User: The target is a response regulator receiver domain-containing protein from Cryptosporangium.

Target sequence: MMKAFAPATTLAEPRVPTTGAQVLVIDDDPDIRAMLEWALSRSGLDVATAVDGRTGLAAASALRPDLIVLDVMMPGQSGLLVCDQLRRTSSTMTTPILMLSAAPTETNMAWGREAGANAFLAKPLSPALLTAHVHRMLDEGPATPPPWHAPRSR

Starting minibinder: MRLEISDREFSFLERYMYGNKIIDKLRGKAYDEAREELGPDAGAVEIMKRVYEKLIRENPEEFLEAFKRSKGPDDEDVERLKRLLRRLRRR

A model of the two together, with the target as the first chain:
């Protein structure tokens, strides 16, 4: 089970949204992209979108987003391939990745985690749950890359 | 050992096999073998490609039936899979 968000520090600061953080959404479904852009922007995030894996990988390198929302099922390129490539690329290897799946079986989530995803959310999406997950992941900060992507000495 | 399944072929298989419970049932032994063959530095996609290669070579009829029972493939997709099966079995 994922650890709960740590309690507020003894400083008792008010809860504030993560402002100015940039999220890249990679999904071929225009309705999903529009809904995510709307929901995440309303929560104070800057949102960029990409329609497929190739443009998503290019956008990730160019923008260096703080978090990537990535669909598993895209035409022409599996989201698992995109996730694997992001973890092999130095500019994105620690970027948190939230995957979206219509079929989130334990096996599929394990494959996603092996490819480097940090979290999954099932379709059909709840905008509130998605937004909460995104902010939680942003608060946790950069991800640890999978062991197989560690710098090579060979 | 080089992987025989291309990224395009992997994406095709994943479209219909992602979440397929019959494939999940078949893959355990193939996964362990693939990880051993590819070594500790192999990434998940490399291992998954090898798993598909092993399943296709060792249990092609069962793989084909699992594909047909998944949600979504049409007759053209089945024929595309049959062509992939023939290619991998020649090796």
């Amino acid at each position: 089970m994922m650890k709960a968000f740590a309690p507020a520090t003894t400083l008792a600061e008010p809860r504030v949204p993560t402002t100015g953080a940039q999220v890249l959404v990679i999904d071929d479904d225009p309705d999903i992209r529009a809904m995510l852009e709307w929901a995440l922007s309303r929560s104070g995030l800057d949102v960029a979108t990409a329609v497929d894996g190739r443009t998503g990988l290019a956008a990730a390198s160019a923008l260096r987003p703080d978090l990537i929302v990535l669909d598993v099922m895209m035409p022409g390129q599996s989201g698992l391939l995109v996730c694997d490539q992001l973890r092999r690329t130095s500019s994105t290897m620690t970027t948190p990745i939230l995957m979206l799946s219509a079929a989130p079986t334990e096996t599929n989530m394990a494959w996603g985690r092996e490819a480097g995803a940090n979290a999954f959310l099932a379709k059909p999406l709840s905008p509130a749950l998605l937004t909460a997950h995104v902010h939680r992941m942003l608060d946790e900060g950069p991800a640890t890359p999978p062991p197989w992507h560690a710098p090579r000495s060979r | 050992m080089r992987l025989e399944i291309s990224d395009r072929e992997f994406s095709f298989l994943e479209r219909y096999m992602y979440g397929n419970k019959i494939i999940d049932k078949l893959r355990g032994k193939a996964y362990d073998e693939a990880r051993e063959e590819l070594g500790p530095d192999a990434g998940a996609v490399e291992i998954m490609k090898r798993v598909y290669e092993k399943l296709i070579r060792e249990n092609p009829e069962e793989f084909l039936e699992a594909f047909k029972r998944s949600k979504g493939p049409d007759d053209e997709d089945v024929e595309r899979l049959k062509r992939l099966l023939r290619r991998l079995r020649r090796r």

All structures and binding effects here come from computation rather than measurement.

In binder helix 2, R27 rests against target T107 and W111, while loop residue D41 forms a salt bridge with target R154. By your best estimate, does R27F/D41P strengthen, weaken or preserve binding?

Expert: It weakens it greatly, by this estimate. No reliable bound pose emerges. Losing either charge or constraining the loop could be responsible, but the substitutions cannot be separated here. The starting design remains the template.

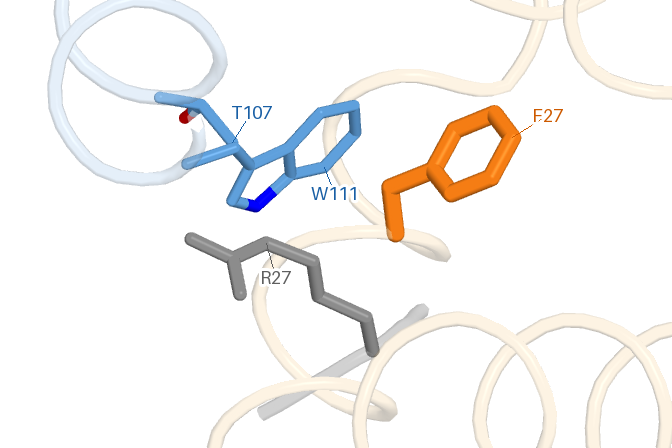
R27F is shown beside target T107 and W111, with the old side chain gray, the new one orange and target residues blue. Dashes in these pictures mark polar contacts in a single prediction; some don't hold up in repeat predictions, and the text doesn't count them.

User: R15, in binder helix 1, grazes target M73. How would R15H change engagement?

Expert: Predicted engagement is about unchanged. Histidine also just brushes M73, suggesting a peripheral position. The template keeps R15.

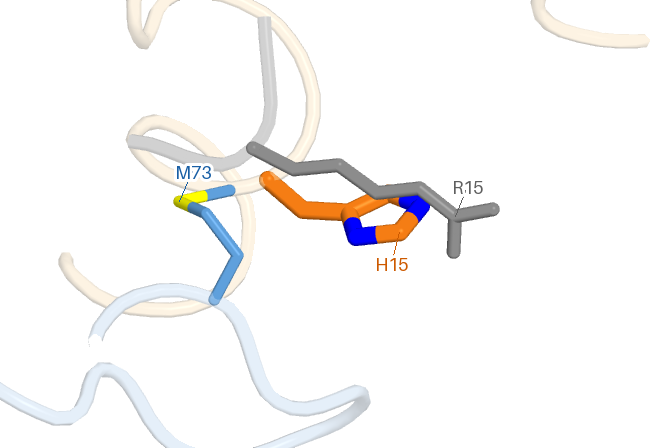
R15H is shown near target M73.

User: Does D41E, at the binder's salt bridge to target R154, enhance binding?

Expert: No, predicted binding is essentially unaltered. E41 loses the bridge and only skims target W148, so that charge pair seems dispensable. D41 stays.

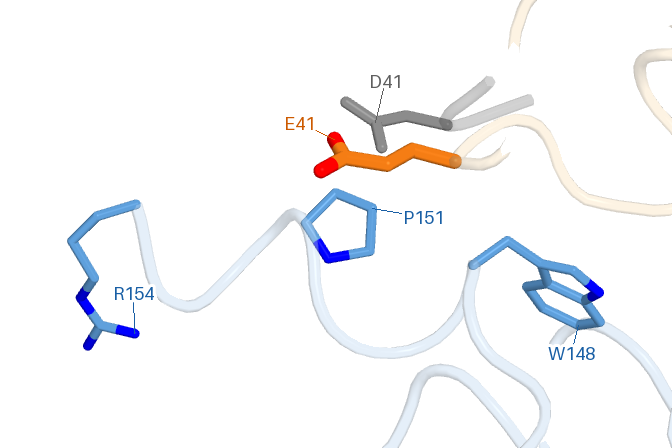
D41E is shown with target W148, P151 and R154.

User: Return to binder R27, against target T107 and W111. Classify binding with R27Y as increased, decreased or unchanged.

Expert: Decreased, in the prediction, with no dependable pose. Both designs with an aromatic ring here fare worse, so arginine's flexible stem and charged tip may suit this surface better. R27 stays.

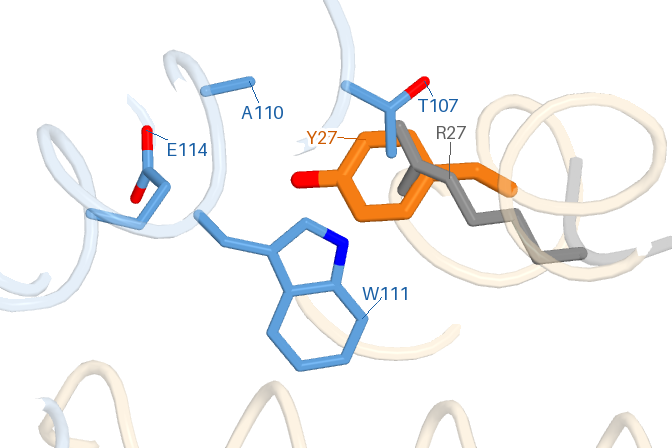
R27Y is shown with target T107, A110, W111 and E114.

User: A44, in binder helix 3, sits against target E114 and A115. Briefly, what is the expected effect of A44R?

Expert: It is expected to diminish binding sharply. The binder can no longer be placed with confidence. Although arginine could in principle pair with E114, it probably cannot fit where a methyl group sits. The template keeps A44.

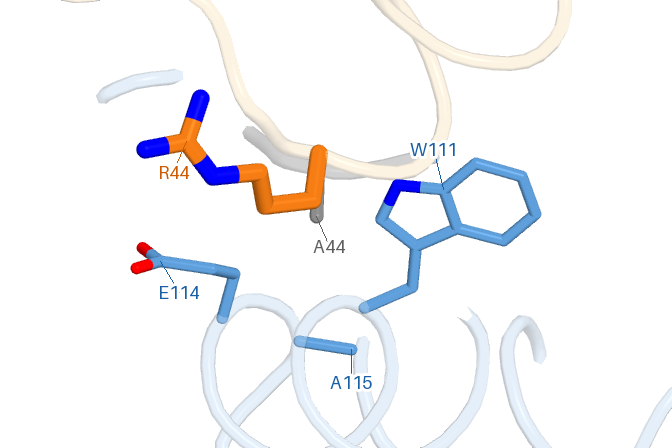
A44R is shown with target W111, E114 and A115.

User: Y31, in binder helix 2, makes slight contact with target E114. Comment on whether Y31W favours or disfavours binding.

Expert: It favours binding, as modelled. W31 lies against target W111 and E114. Its larger ring system probably covers this helix better, outweighing the loss of binder R35's salt bridge to E114 and binder A44's contact with target A115. This design becomes the template.

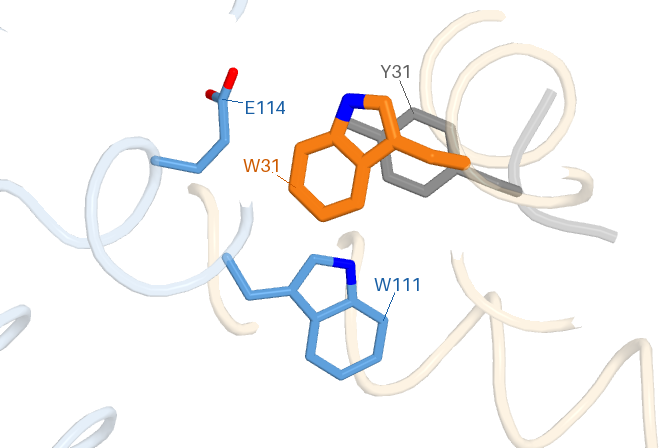
Y31W is shown beside target W111 and E114.

User: I22, also in binder helix 2, has no lasting target contact. Do you estimate that I22E strengthens, weakens or preserves binding?

Expert: Strengthens, by this estimate. E22 makes no lasting contact either, so the contacts do not explain the gain. An effect on helix stability or overall charge is possible. I22E joins the template.

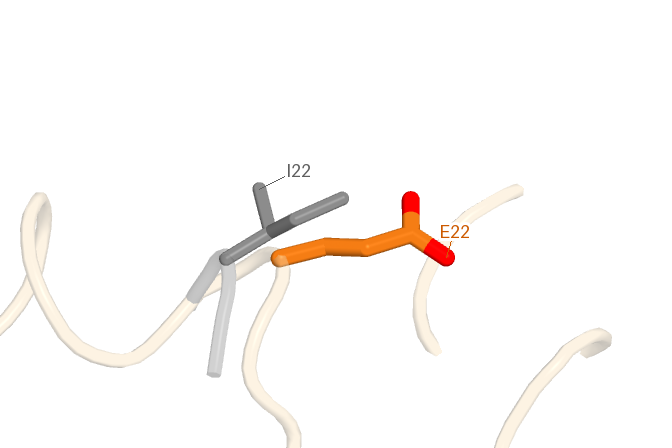
I22E is shown with no target residue close enough to draw.

User: F10, in binder helix 1, nestles against target S78, L80 and L81. How would F10R change engagement?

Expert: It greatly weakens predicted engagement, leaving no trustworthy pose. A charged side chain is probably a poor replacement for a hydrophobic ring against these leucines. F10 stays.

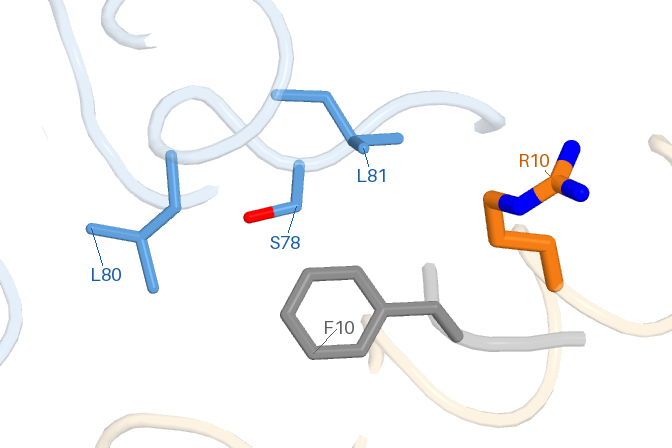
F10R is laid onto the template's pose, beside target S78, L80 and L81.

User: G28, in binder helix 2, lightly touches target T107. Does G28S enhance binding?

Expert: No, computed binding is about the same. Serine's contact with T107 is just as faint, so its hydroxyl apparently adds little. The template keeps G28.

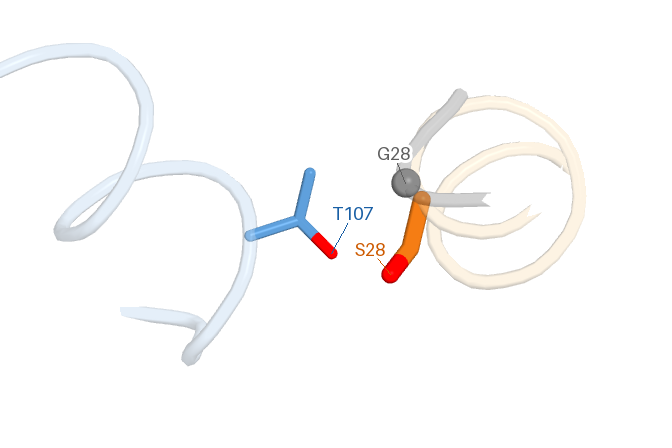
G28S is shown near target T107.

User: Y18, in binder helix 1, contacts target V72, M73, S101, A103 and N108, with a hydrogen bond to S101. Binder loop residue G19 brushes A103 and N108. How would you classify binding with Y18S/G19A?

Expert: Increased, according to the prediction. S18 makes a backbone hydrogen bond to target N108, A19 grazes target A103, and binder E14 gains contact with target L80 and W111. Removing the bulky ring may let helix 1 settle better, or alanine may steady the loop, but neither substitution can be credited alone. Both enter the template.

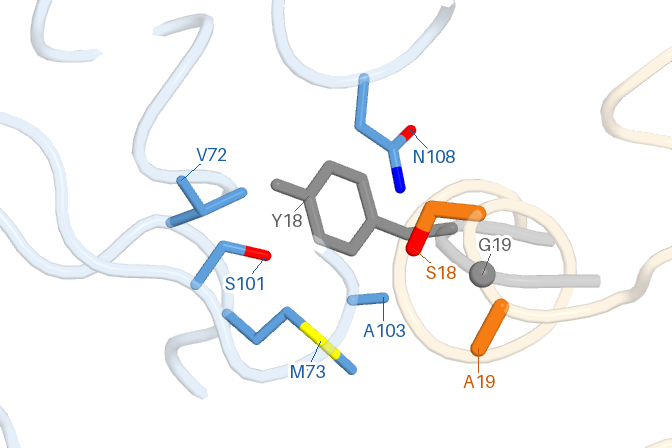
Y18S/G19A is shown with target V72, M73, S101, A103 and N108.

User: D32, in binder helix 2, makes no consistent target contact. In short, what should I expect from D32E?

Expert: It is expected to have little effect. Glutamate keeps the charge and likewise finds no steady partner on the target. D32 stays.

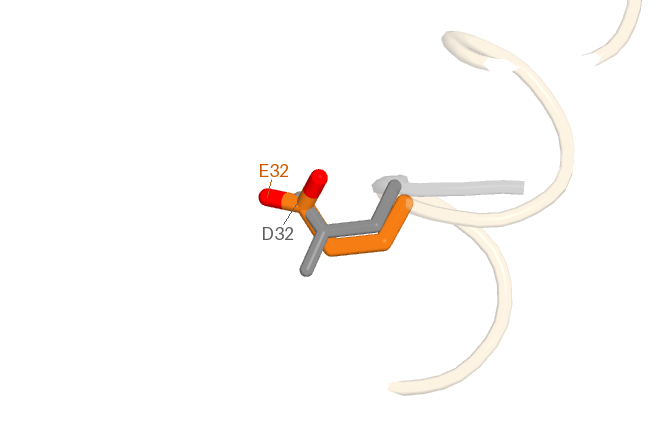
D32E is shown with no target residue within drawing range.

User: Y16, in binder helix 1, also lacks a stable target contact. Does Y16F favour or disfavour binding?

Expert: It does neither, as modelled. F16 forms no stable contact either, and the hydroxyl seems unimportant. The template keeps Y16.

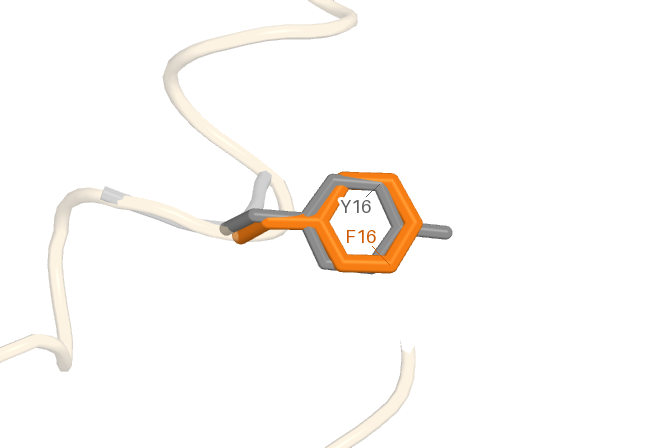
Y16F is shown with no target residue near enough to include.

User: In binder helix 3, E46 skims target R154 and Y52 leans on target W111. What is your estimate for E46D/Y52L?

Expert: It weakens binding greatly, by this estimate. D46 brushes target R88, and L52 still meets W111. Binder E14 gains a hydrogen bond to target S78, and binder S18 gains contacts with target T105 and N108, but binder D24 loses its hydrogen bonds to target T105 and T107. That loss, or poorer coverage of W111 by leucine, may matter, though neither substitution is isolated. The template is unchanged.

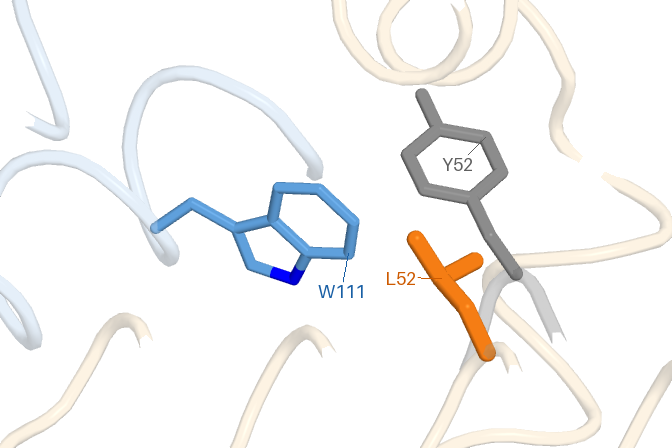
Y52L is shown beside target W111.

User: Binder A19 grazes target A103, and binder W31 lies against target W111 and E114. How would A19E/W31Q change engagement?

Expert: Predicted engagement is much weaker, and the pose shifts. E19 contacts target M73 and A103, hydrogen bonding to target S101 and the A103 backbone. Q31 keeps W111 but loses E114. Binder K21 and A44 gain contacts, while binder F10 and E14 leave target L80, and E14 also leaves W111. The new bonds may not repay the lost hydrophobic packing, but either substitution could be responsible. Neither is kept.

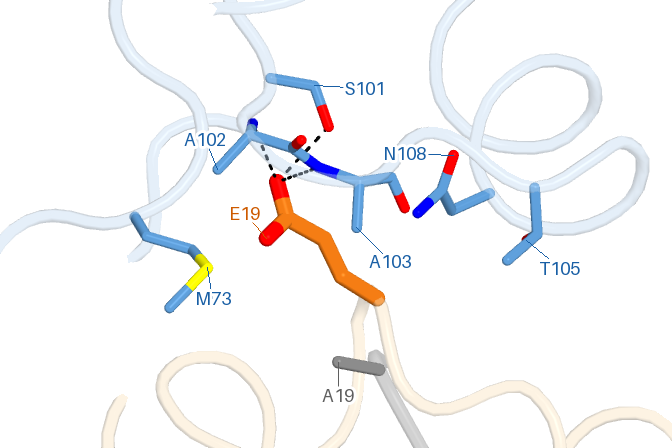
A19E is shown with target M73, S101, A102, A103, T105 and N108.

User: Binder S18 makes a backbone hydrogen bond to target N108. Does S18G enhance binding?

Expert: No, predicted binding is essentially unaltered. Glycine keeps that bond, suggesting the serine side chain is dispensable. Binder D24 adds a hydrogen bond to target T107 and binder M48 reaches target L80, without a clear benefit. S18 stays.

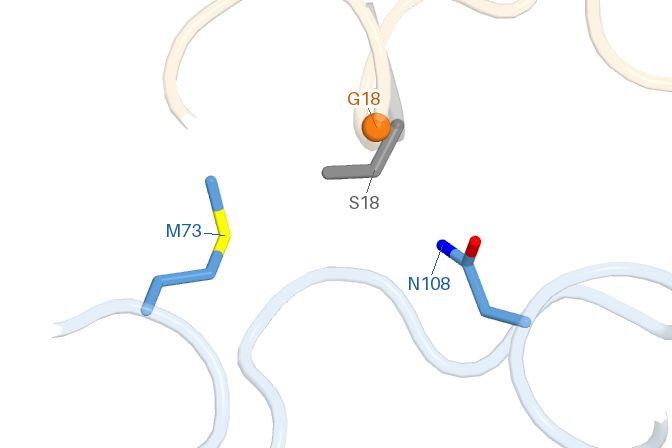
S18G is shown with target M73 and N108.

User: Which design is best overall, and what does this target want from a binder?

Expert: The best carries Y18S/G19A/I22E/Y31W. It is predicted to bind far better than the starting design, with a confidently modelled interface.

Final sequence: MRLEISDREFSFLERYMSANKEIDKLRGKAWDEAREELGPDAGAVEIMKRVYEKLIRENPEEFLEAFKRSKGPDDEDVERLKRLLRRLRRR

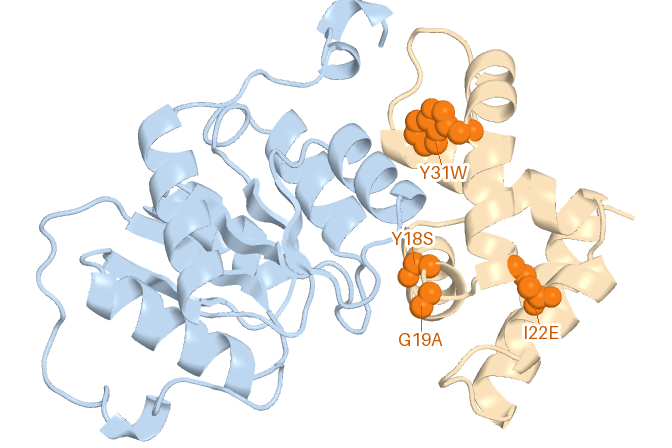
The final complex is shown with the target pale blue, the binder pale orange and side chains that differ from the start as orange spheres.

The predictions favour covering two neighbouring hydrophobic patches. Target W111 is surrounded by binder E14, R27, W31, M48, V51 and Y52, with tryptophan preferred to tyrosine at 31 and arginine to tyrosine at 27. Target L80 and L81 meet binder F10, where a hydrophobic ring appears to suit, while binder D7 and V45 also cover L81. Binder position 44, against target E114, seems to need a small side chain.

Hydrogen bonds border these patches: binder S11 to target S78, binder D24 to target T105 and T107, and binder R27 and the backbone of S18 to target N108. The predictions also favour a small residue at binder position 18 together with alanine at 19, and glutamate at 22 despite its lack of steady contact.

They argue against arginine at binder positions 10 or 44, tyrosine at 27, and the pairs R27F/D41P, E46D/Y52L and A19E/W31Q. Extra hydrogen bonds do not by themselves assure better predicted binding.